How can a small helical protein hold on to a surface where greasy and charged side chains lie side by side? The target is a methylated-DNA--protein-cysteine methyltransferase from Bacillota, and the site mixes helix and loop. A binder has to cover the nonpolar parts without leaving polar groups cut off from water and unpaired. All structures here are computed, and every gain, loss or tie is an estimate rather than a measurement.

The target: MYYSTICSSPVGMLTLASDGNNLTGLWIEGQKYHGNTMAGEMVENKEIPVFERTRKWLDNYFAGGKPAVSEIPLAPAGGEFRQEVWKILCQIPYGSVITYGDIAKLIAEKRNRPGMSGQAVGGAVGHNPISIIIPCHRVVGSNGSLTGYAAGIDKKIQLLKLEGVDMSSLFVPKKGTAI

The starting minibinder, of 70 residues: MSKKEEIIKKASKYFPEEELRKIYKKHSDISNSSFILQIYIYVKNGKLKFKSEEDKEKAEKMLAELYKKQ

Here is the predicted structure of the unmutated complex.
């Protein structure tokens, strides 16, 4: 049995998904791959405990708080590589950024696979099914390029500004290409 | 000696030990792999400086190797 609900936020309408115990999805309206990991029968129920916890987490976050990822039980669906990337994302502190290349370097070392590309990491980051809480917006391109956010660059900028990231070292690429 | 103390000792080859201990105090109850990742992220965000910039690649490789071992 899978559950869903919709709630509003400063970055637009959010869709939440759960297996009953864990949050399995959080998508911003219009986000690329919206709902692609929702499976089976979906029952709308806003009163599931994890949805209540998630709404409180989001309220705190958007009010300028720094709630921990660990406060919400997460079960994002994806293969082993995507899970490795998302695990690294969850460790990026509020107000900090790293690059797709940084993530690729860490995974390449762990897998003994030199030459792991930032593009492969970019695909995994873009398929993050739990936006905001798994902080894919904290991953930037080389030299501070703001590319590759599934909900759009304007939402990425909004989240980074909320977190107090120094925007002076970041830029919007002219073509808007990923990575 | 604890694993995090061991990590600090190895990392102090390239980073000021005092700064590494400040990071440790801020993140004292996270896993060893997460602690190493925090050191790496602090470096990438300019919040932790190398003792010498010429050792940048060696220091980053050492952090990645420590992370792999966890």
């Amino acid at each position: 049995m899978y559950y869903s609900t919709i709630c509003s936020s400063p970055v637009g309408m959010l869709t939440l998904a759960s297996d009953g115990n864990n949050l399995t999805g959080l998508w911003i309206e219009g986000q690329k791959y919206h709902g692609n990991t929702m499976a089976g029968e979906m029952v709308e129920n806003k009163e599931i405990p994890v949805f209540e916890r998630t709404r409180k987490w989001l309220d705190n976050y958007f009010a300028g708080g720094k709630p921990a990822v660990s406060e919400i039980p997460l079960a994002p669906a994806g293969g082993e590589f995507r899970q490795e990337v998302w695990k690294i994302l969850c460790q990026i502190p509020y107000g900090s950024v790293i690059t797709y290349g940084d993530i690729a370097k860490l995974i390449a070392e762990k897998r003994n696979r030199p030459g792991m590309s930032g593009q492969a990491v970019g695909g995994a980051v873009g398929h993050n099914p739990i936006s905001i809480i798994i902080p894919c917006h904290r991953v930037v391109g080389s030299n501070g390029s703001l590319t590759g956010y599934a909900a759009g660059i304007d939402k990425k900028i909004q989240l980074l500004k909320l977190e107090g990231v120094d925007m002076s070292s970041l830029f919007v690429p002219k073509k808007g290409t990923a990575i | 000696m604890s694993k995090k103390e061991e990590i600090i000792k190895k990392a102090s080859k390239y980073f000021p030990e005092e700064e590494l201990r400040k990071i440790y105090k801020k993140h004292s109850d996270i896993s060893n792999s997460s602690f190493i990742l925090q050191i790496y992220i602090y470096v990438k965000n300019g919040k932790l400086k190398f003792k010498s910039e010429e050792d940048k690649e060696k220091a980053e490789k050492m952090l990645a190797e420590l992370y792999k071992k966890q």

What does A64L do in the binder's fourth helix? The starting design cannot be placed reliably on the target, so A64 has no known partners. The mutant is a far better predicted binder and becomes the current lead. L64 rests against the target's L106 and E109, probably supplying a nonpolar anchor that alanine is too short to provide.

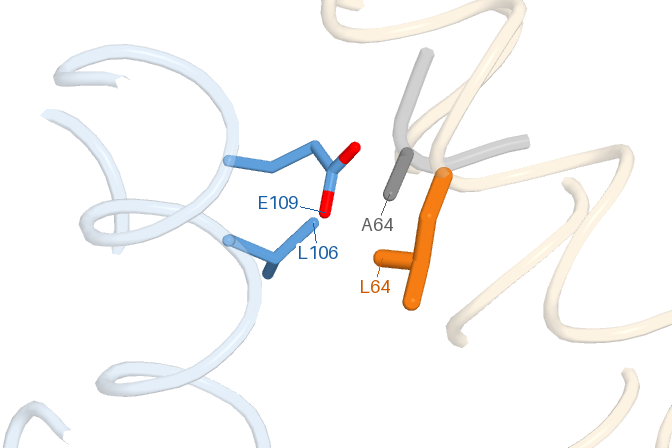
A64L beside the target's L106 and E109, with the old side chain gray, the new one orange and target residues blue. Only one of the repeated predictions is pictured each time, with dashes for its possible hydrogen bonds; only those that persist from model to model count as bonds in the text.

What happens with N45G, in the third helix? N45 lies against the target's S96 and hydrogen-bonds to the backbone of V97. The mutant comes out far behind in the prediction. Glycine only grazes V97, and hydrogen bonds from binder Y40 to target D102 and from binder Y67 to target K110 disappear. Losing a link to the loop, along with glycine's flexibility, may unsettle the wider interface.

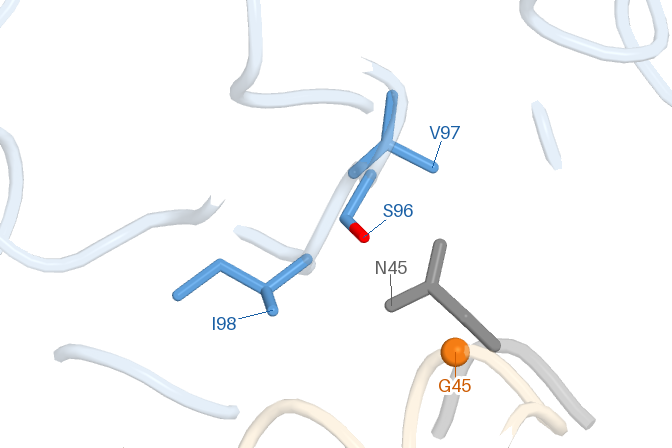
N45G near the target's S96, V97 and I98.

How does I41M fare? I41 sits against the target's I92, P93 and I98. The mutant is a poorer predicted binder. Methionine keeps those partners and adds Q91, and nearby binder residues gain contacts, though Y67 loses its backbone hydrogen bond to target K110. Perhaps a flexible chain fits this nonpolar patch less snugly than branched isoleucine.

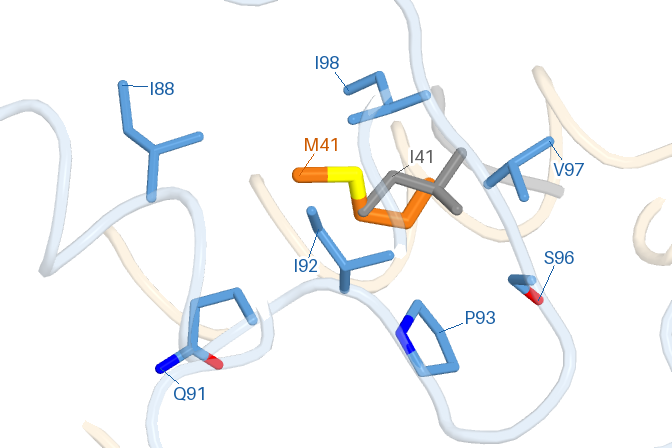
I41M among the target's Q91, I92, P93 and I98.

Does E60D make a difference? E60, in the fourth helix, has no consistent partner on the target. The prediction is about level, and the current lead stays. Aspartate just brushes the target's K105, so the edit probably matters little because it keeps the charge at a peripheral position.

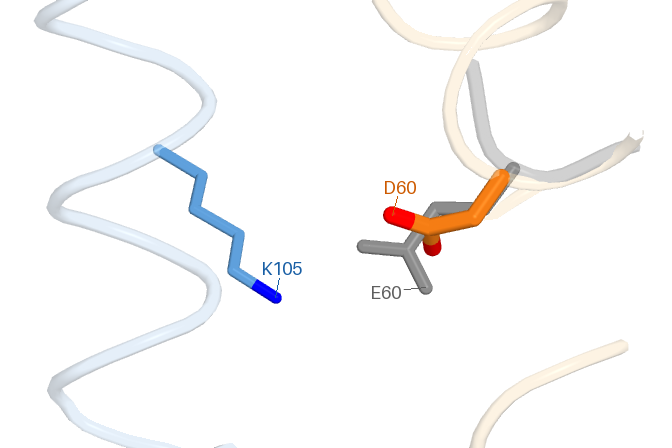
E60D near the target's K105.

What comes of K44W? K44, in the third helix, lies against the target's D102 and forms a salt bridge with it, despite the like charge of target K105 nearby. The mutant is a far poorer predicted binder and can no longer be placed reliably. Tryptophan cannot replace the charge pairing, and its bulk may add to the trouble.

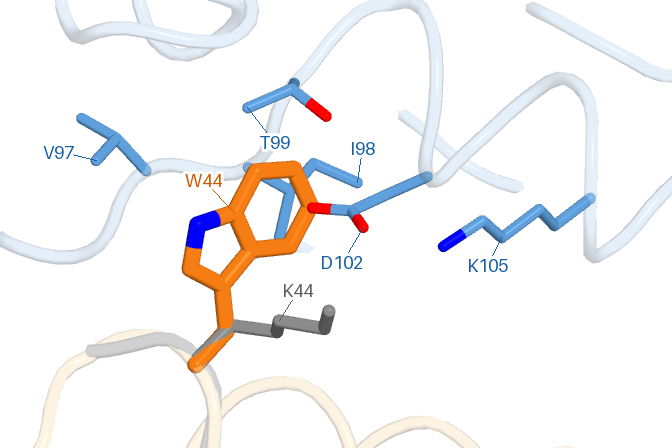
K44W laid onto the earlier design's pose, near the target's I98, D102 and K105.

What about I41V, at the isoleucine that meets the target's I92, P93 and I98? This mutant comes out behind in the prediction. Valine keeps P93 and I98 but no longer reaches I92, although binder S34 gains contact with target Q91. Taken with methionine, this suggests that the patch prefers isoleucine's particular length and shape.

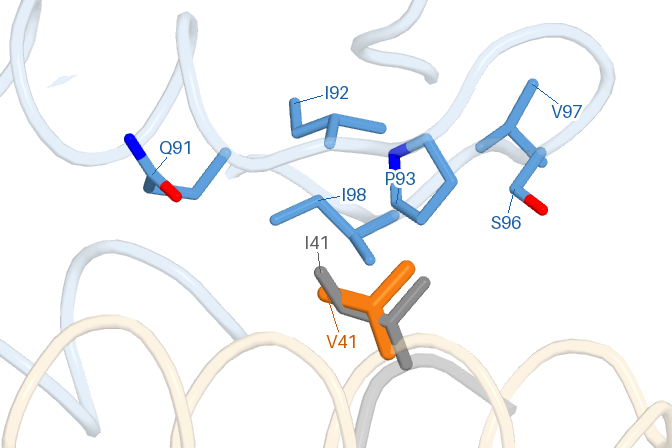
I41V beside the target's I92, P93 and I98.

How does the design respond to K44V, at the lysine paired with the target's D102? It falls far behind in the prediction. Valine makes only glancing contact with the target's V97, I98 and D102, and binder Y67 loses its bond to K110. A small and a large uncharged residue have now both done badly, which points to the missing salt bridge.

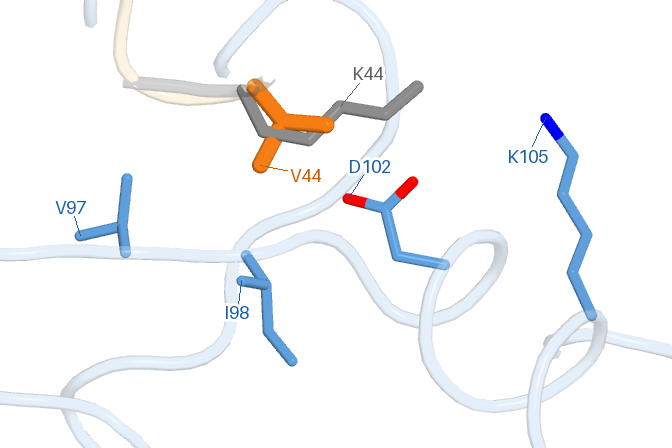
K44V near the target's V97, I98, D102 and K105.

What is the effect of S33A? S33, in the third helix, only skims the target's K110. The mutant is a poorer predicted binder. Alanine has no regular partner, binder L37 gains target I88, and the Y67 bond to K110 is again absent. So faint an original contact does not readily explain the drop.

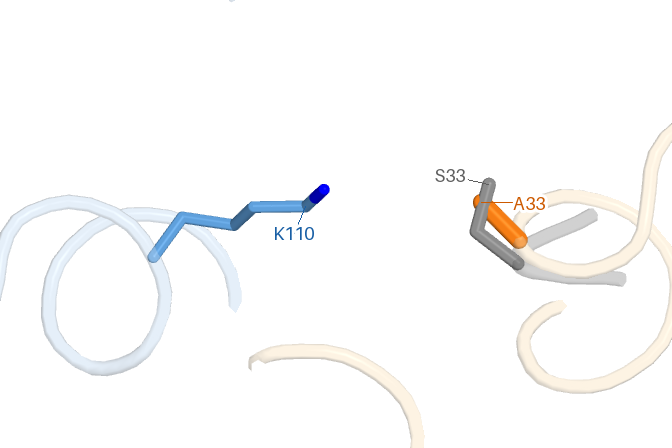
S33A near the target's K110.

Where does Y67A leave the design? Y67, in the fourth helix, leans on the target's L106 and K110 and makes a backbone hydrogen bond with K110. The mutant comes out far behind in the prediction. Alanine holds no lasting contact, suggesting that the large ring is needed to span the gap and cover this surface.

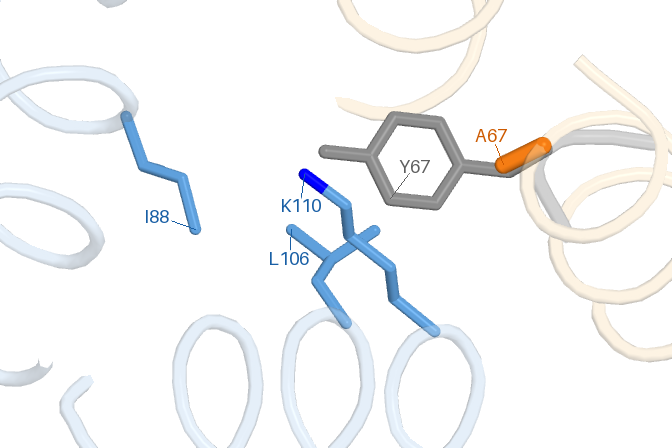
Y67A near the target's I88, L106 and K110.

And Y42M? Y42 belongs to the third helix but has no regular contact with the target. The mutant comes out ahead in the prediction and becomes the current lead, carrying A64L with it.

Methionine has no regular contact either, yet the binder's neighbouring residues rearrange. S33 now meets target Q91, S34 trades its hydrogen bond with Q91 for one to that residue's backbone, Q38 gives up its own bond to that backbone, and L37 exchanges target L106 for I92. The benefit is presumably indirect, perhaps through how the helix is seated.

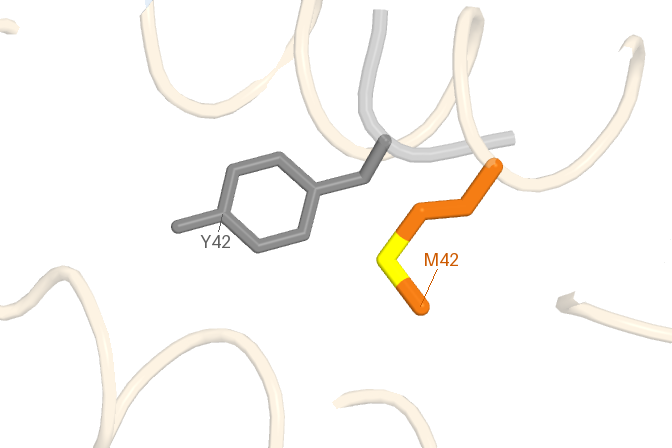
Y42M, with no target residue close enough to be drawn.

What follows from S33Y, now that S33 rests against the target's Q91? The mutant is neither a better nor a poorer predicted binder, and is not kept. Tyrosine also lies against Q91. Binder S31 and S34 gain hydrogen bonds to Q91, and E60 pairs with target K105, while Y67 loses Q91 and L37 loses I92. These changes may roughly cancel.

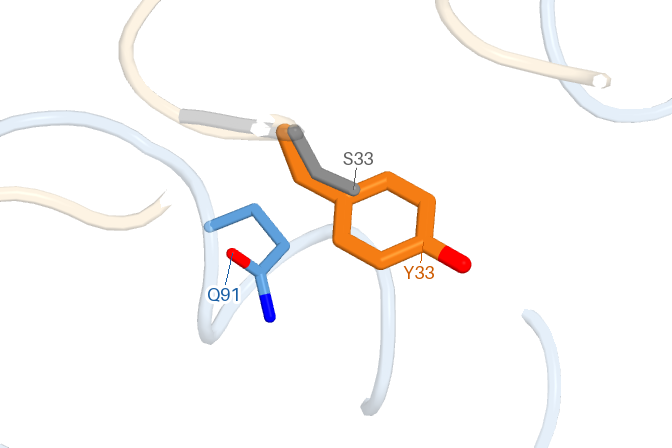
S33Y beside the target's Q91.

Does the charge reversal E65K matter? E65, in the fourth helix, sits near the like-charged E109 of the target. The prediction hardly moves, so the current lead stands. Lysine only brushes E109 and forms no salt bridge, and water may already be screening the original repulsion.

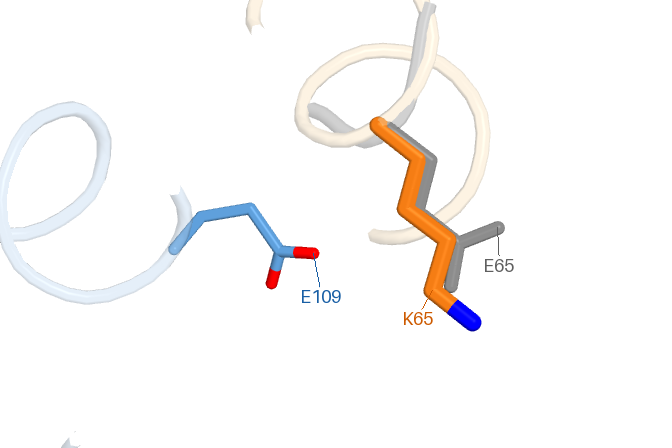
E65K near the target's E109.

How does Q38W turn out? Q38, in the third helix, touches the target's P93 and hydrogen-bonds to S96. The mutant is a far poorer predicted binder. Tryptophan retains P93 but not the bond to S96. Binder L37 and Y40 gain target L106, while S33 and S34 lose their hold on Q91. The ring probably displaces the helix as well as removing a polar link.

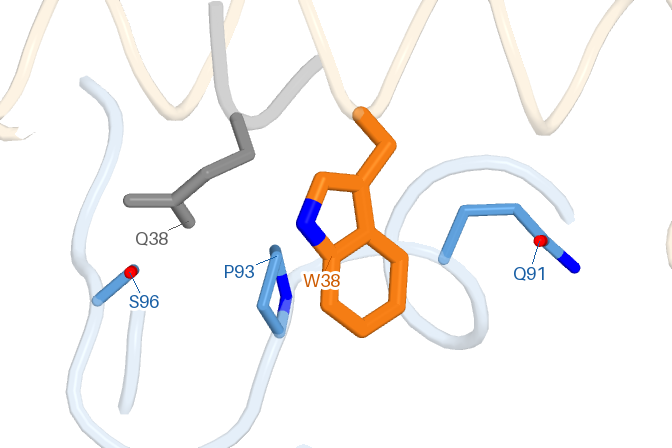
Q38W near the target's Q91, P93 and S96.

What does L37V bring? L37, also in the third helix, nestles against the target's Q91 and I92. The mutant comes out behind in the prediction. Valine touches Q91 and L106 but misses I92, and binder Q38 moves from P93 to Q91 as S33 and S34 lose their contacts there. The shorter side chain seems to seat the helix less well.

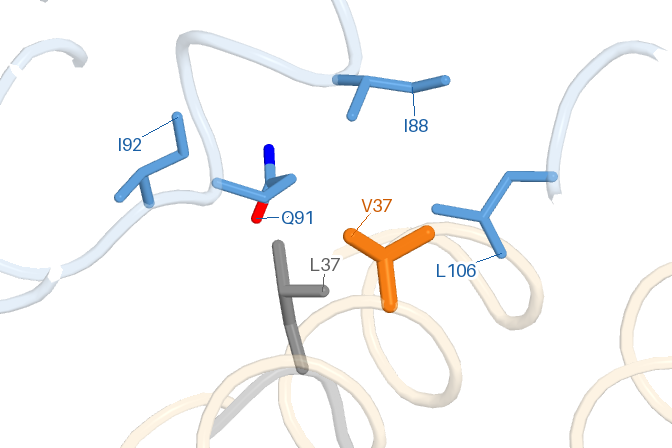
L37V among the target's I88, Q91, I92 and L106.

What happens with S34G? S34 hydrogen-bonds to the backbone of the target's Q91. The mutant is a poorer predicted binder. Glycine merely grazes Q91 and P93, and although binder I30 reaches P93, L37 loses I92 and I41 loses S96. The serine's bond likely helps keep the helix aligned, and glycine may also loosen the helix itself.

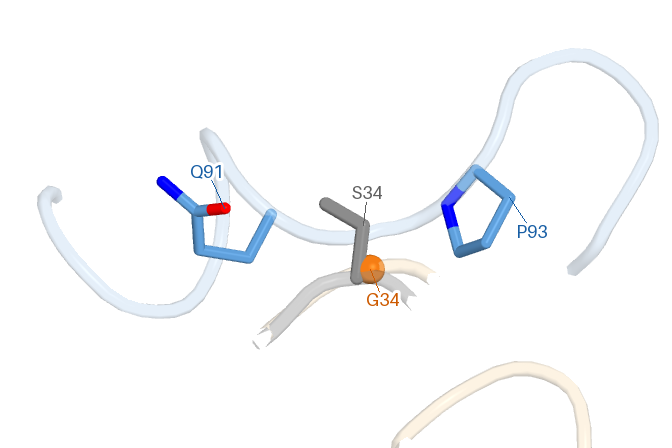
S34G near the target's Q91 and P93.

What about K44R, where the lysine bridges to the target's D102 and sits near K105? The mutant roughly ties with the current lead in the prediction and is not adopted. Arginine keeps the salt bridge, without the close approach to K105. Set against tryptophan and valine, this supports a need for a long, positively charged side chain.

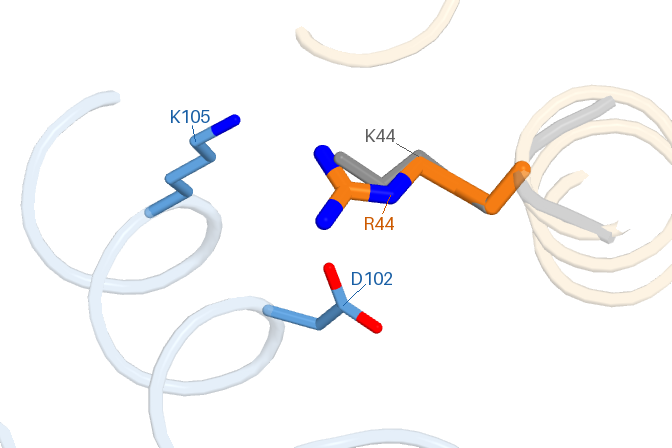
K44R near the target's D102 and K105.

How does L37E fare, at the leucine lying against the target's Q91 and I92? The mutant comes out far behind in the prediction. Glutamate keeps only Q91, and the binder shifts on the target, losing the S33 and S34 contacts with Q91 and the Q38 contact with P93 while making others. As with valine, I92 is lost, and a charge in this nonpolar spot probably adds a further cost.

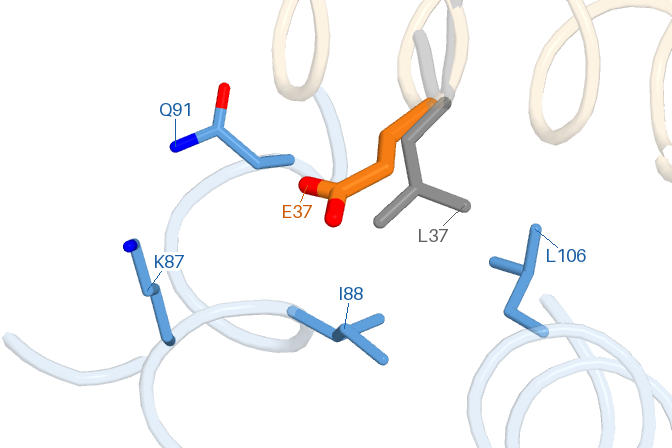
L37E, with the old binder laid onto the new pose, near the target's K87, I88, Q91 and L106.

The best design overall carries A64L and Y42M. It is a far better predicted binder than the start, and its interface is modelled with confidence.

Its sequence: MSKKEEIIKKASKYFPEEELRKIYKKHSDISNSSFILQIYIMVKNGKLKFKSEEDKEKAEKMLLELYKKQ

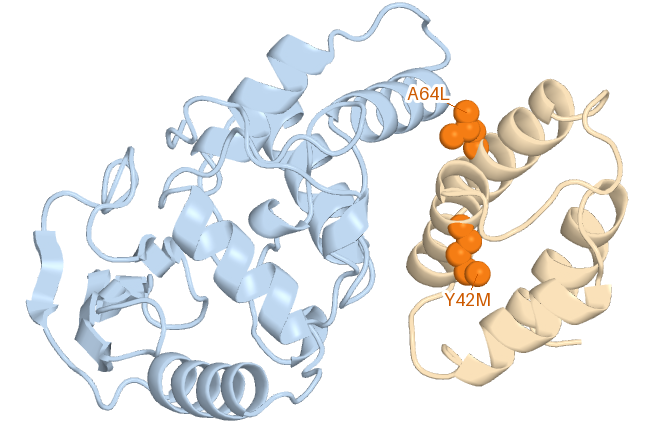
The whole final complex, with the target pale blue, the binder pale orange and the side chains that differ from the start as orange spheres.

What does this target want from a binder? The predictions favor well-fitted nonpolar side chains on two helices. On the third, these are leucine at 37 against the target's Q91 and I92, and isoleucine at 41 by I98. On the fourth, they are leucine at 64 against L106 and E109, and tyrosine at 67, which in the final model covers L106 and hydrogen-bonds to Q91. Away from the contact surface, methionine is preferred to tyrosine at 42.

Around this core, the predictions favor specific polar partners: lysine or arginine at 44 for the target's D102, serine at 34 for the Q91 backbone, and glutamine at 38 for S96. Asparagine is preferred to glycine at 45, though its loop contacts are seen in an earlier lead and not in the final model. The binder's Y40 also bonds to D102, K61 pairs with E109, and K68 lies along E109 and K110, but none of these is tested by an edit.

Positions 60 and 65 tolerate the edits tried, and 33 accepts tyrosine, though alanine there falls behind in an earlier lead. The predictions argue against shrinking the nonpolar anchors, methionine at 41, a negative charge at 37, tryptophan at 38, glycine at 34 or 45, and losing the positive charge at 44.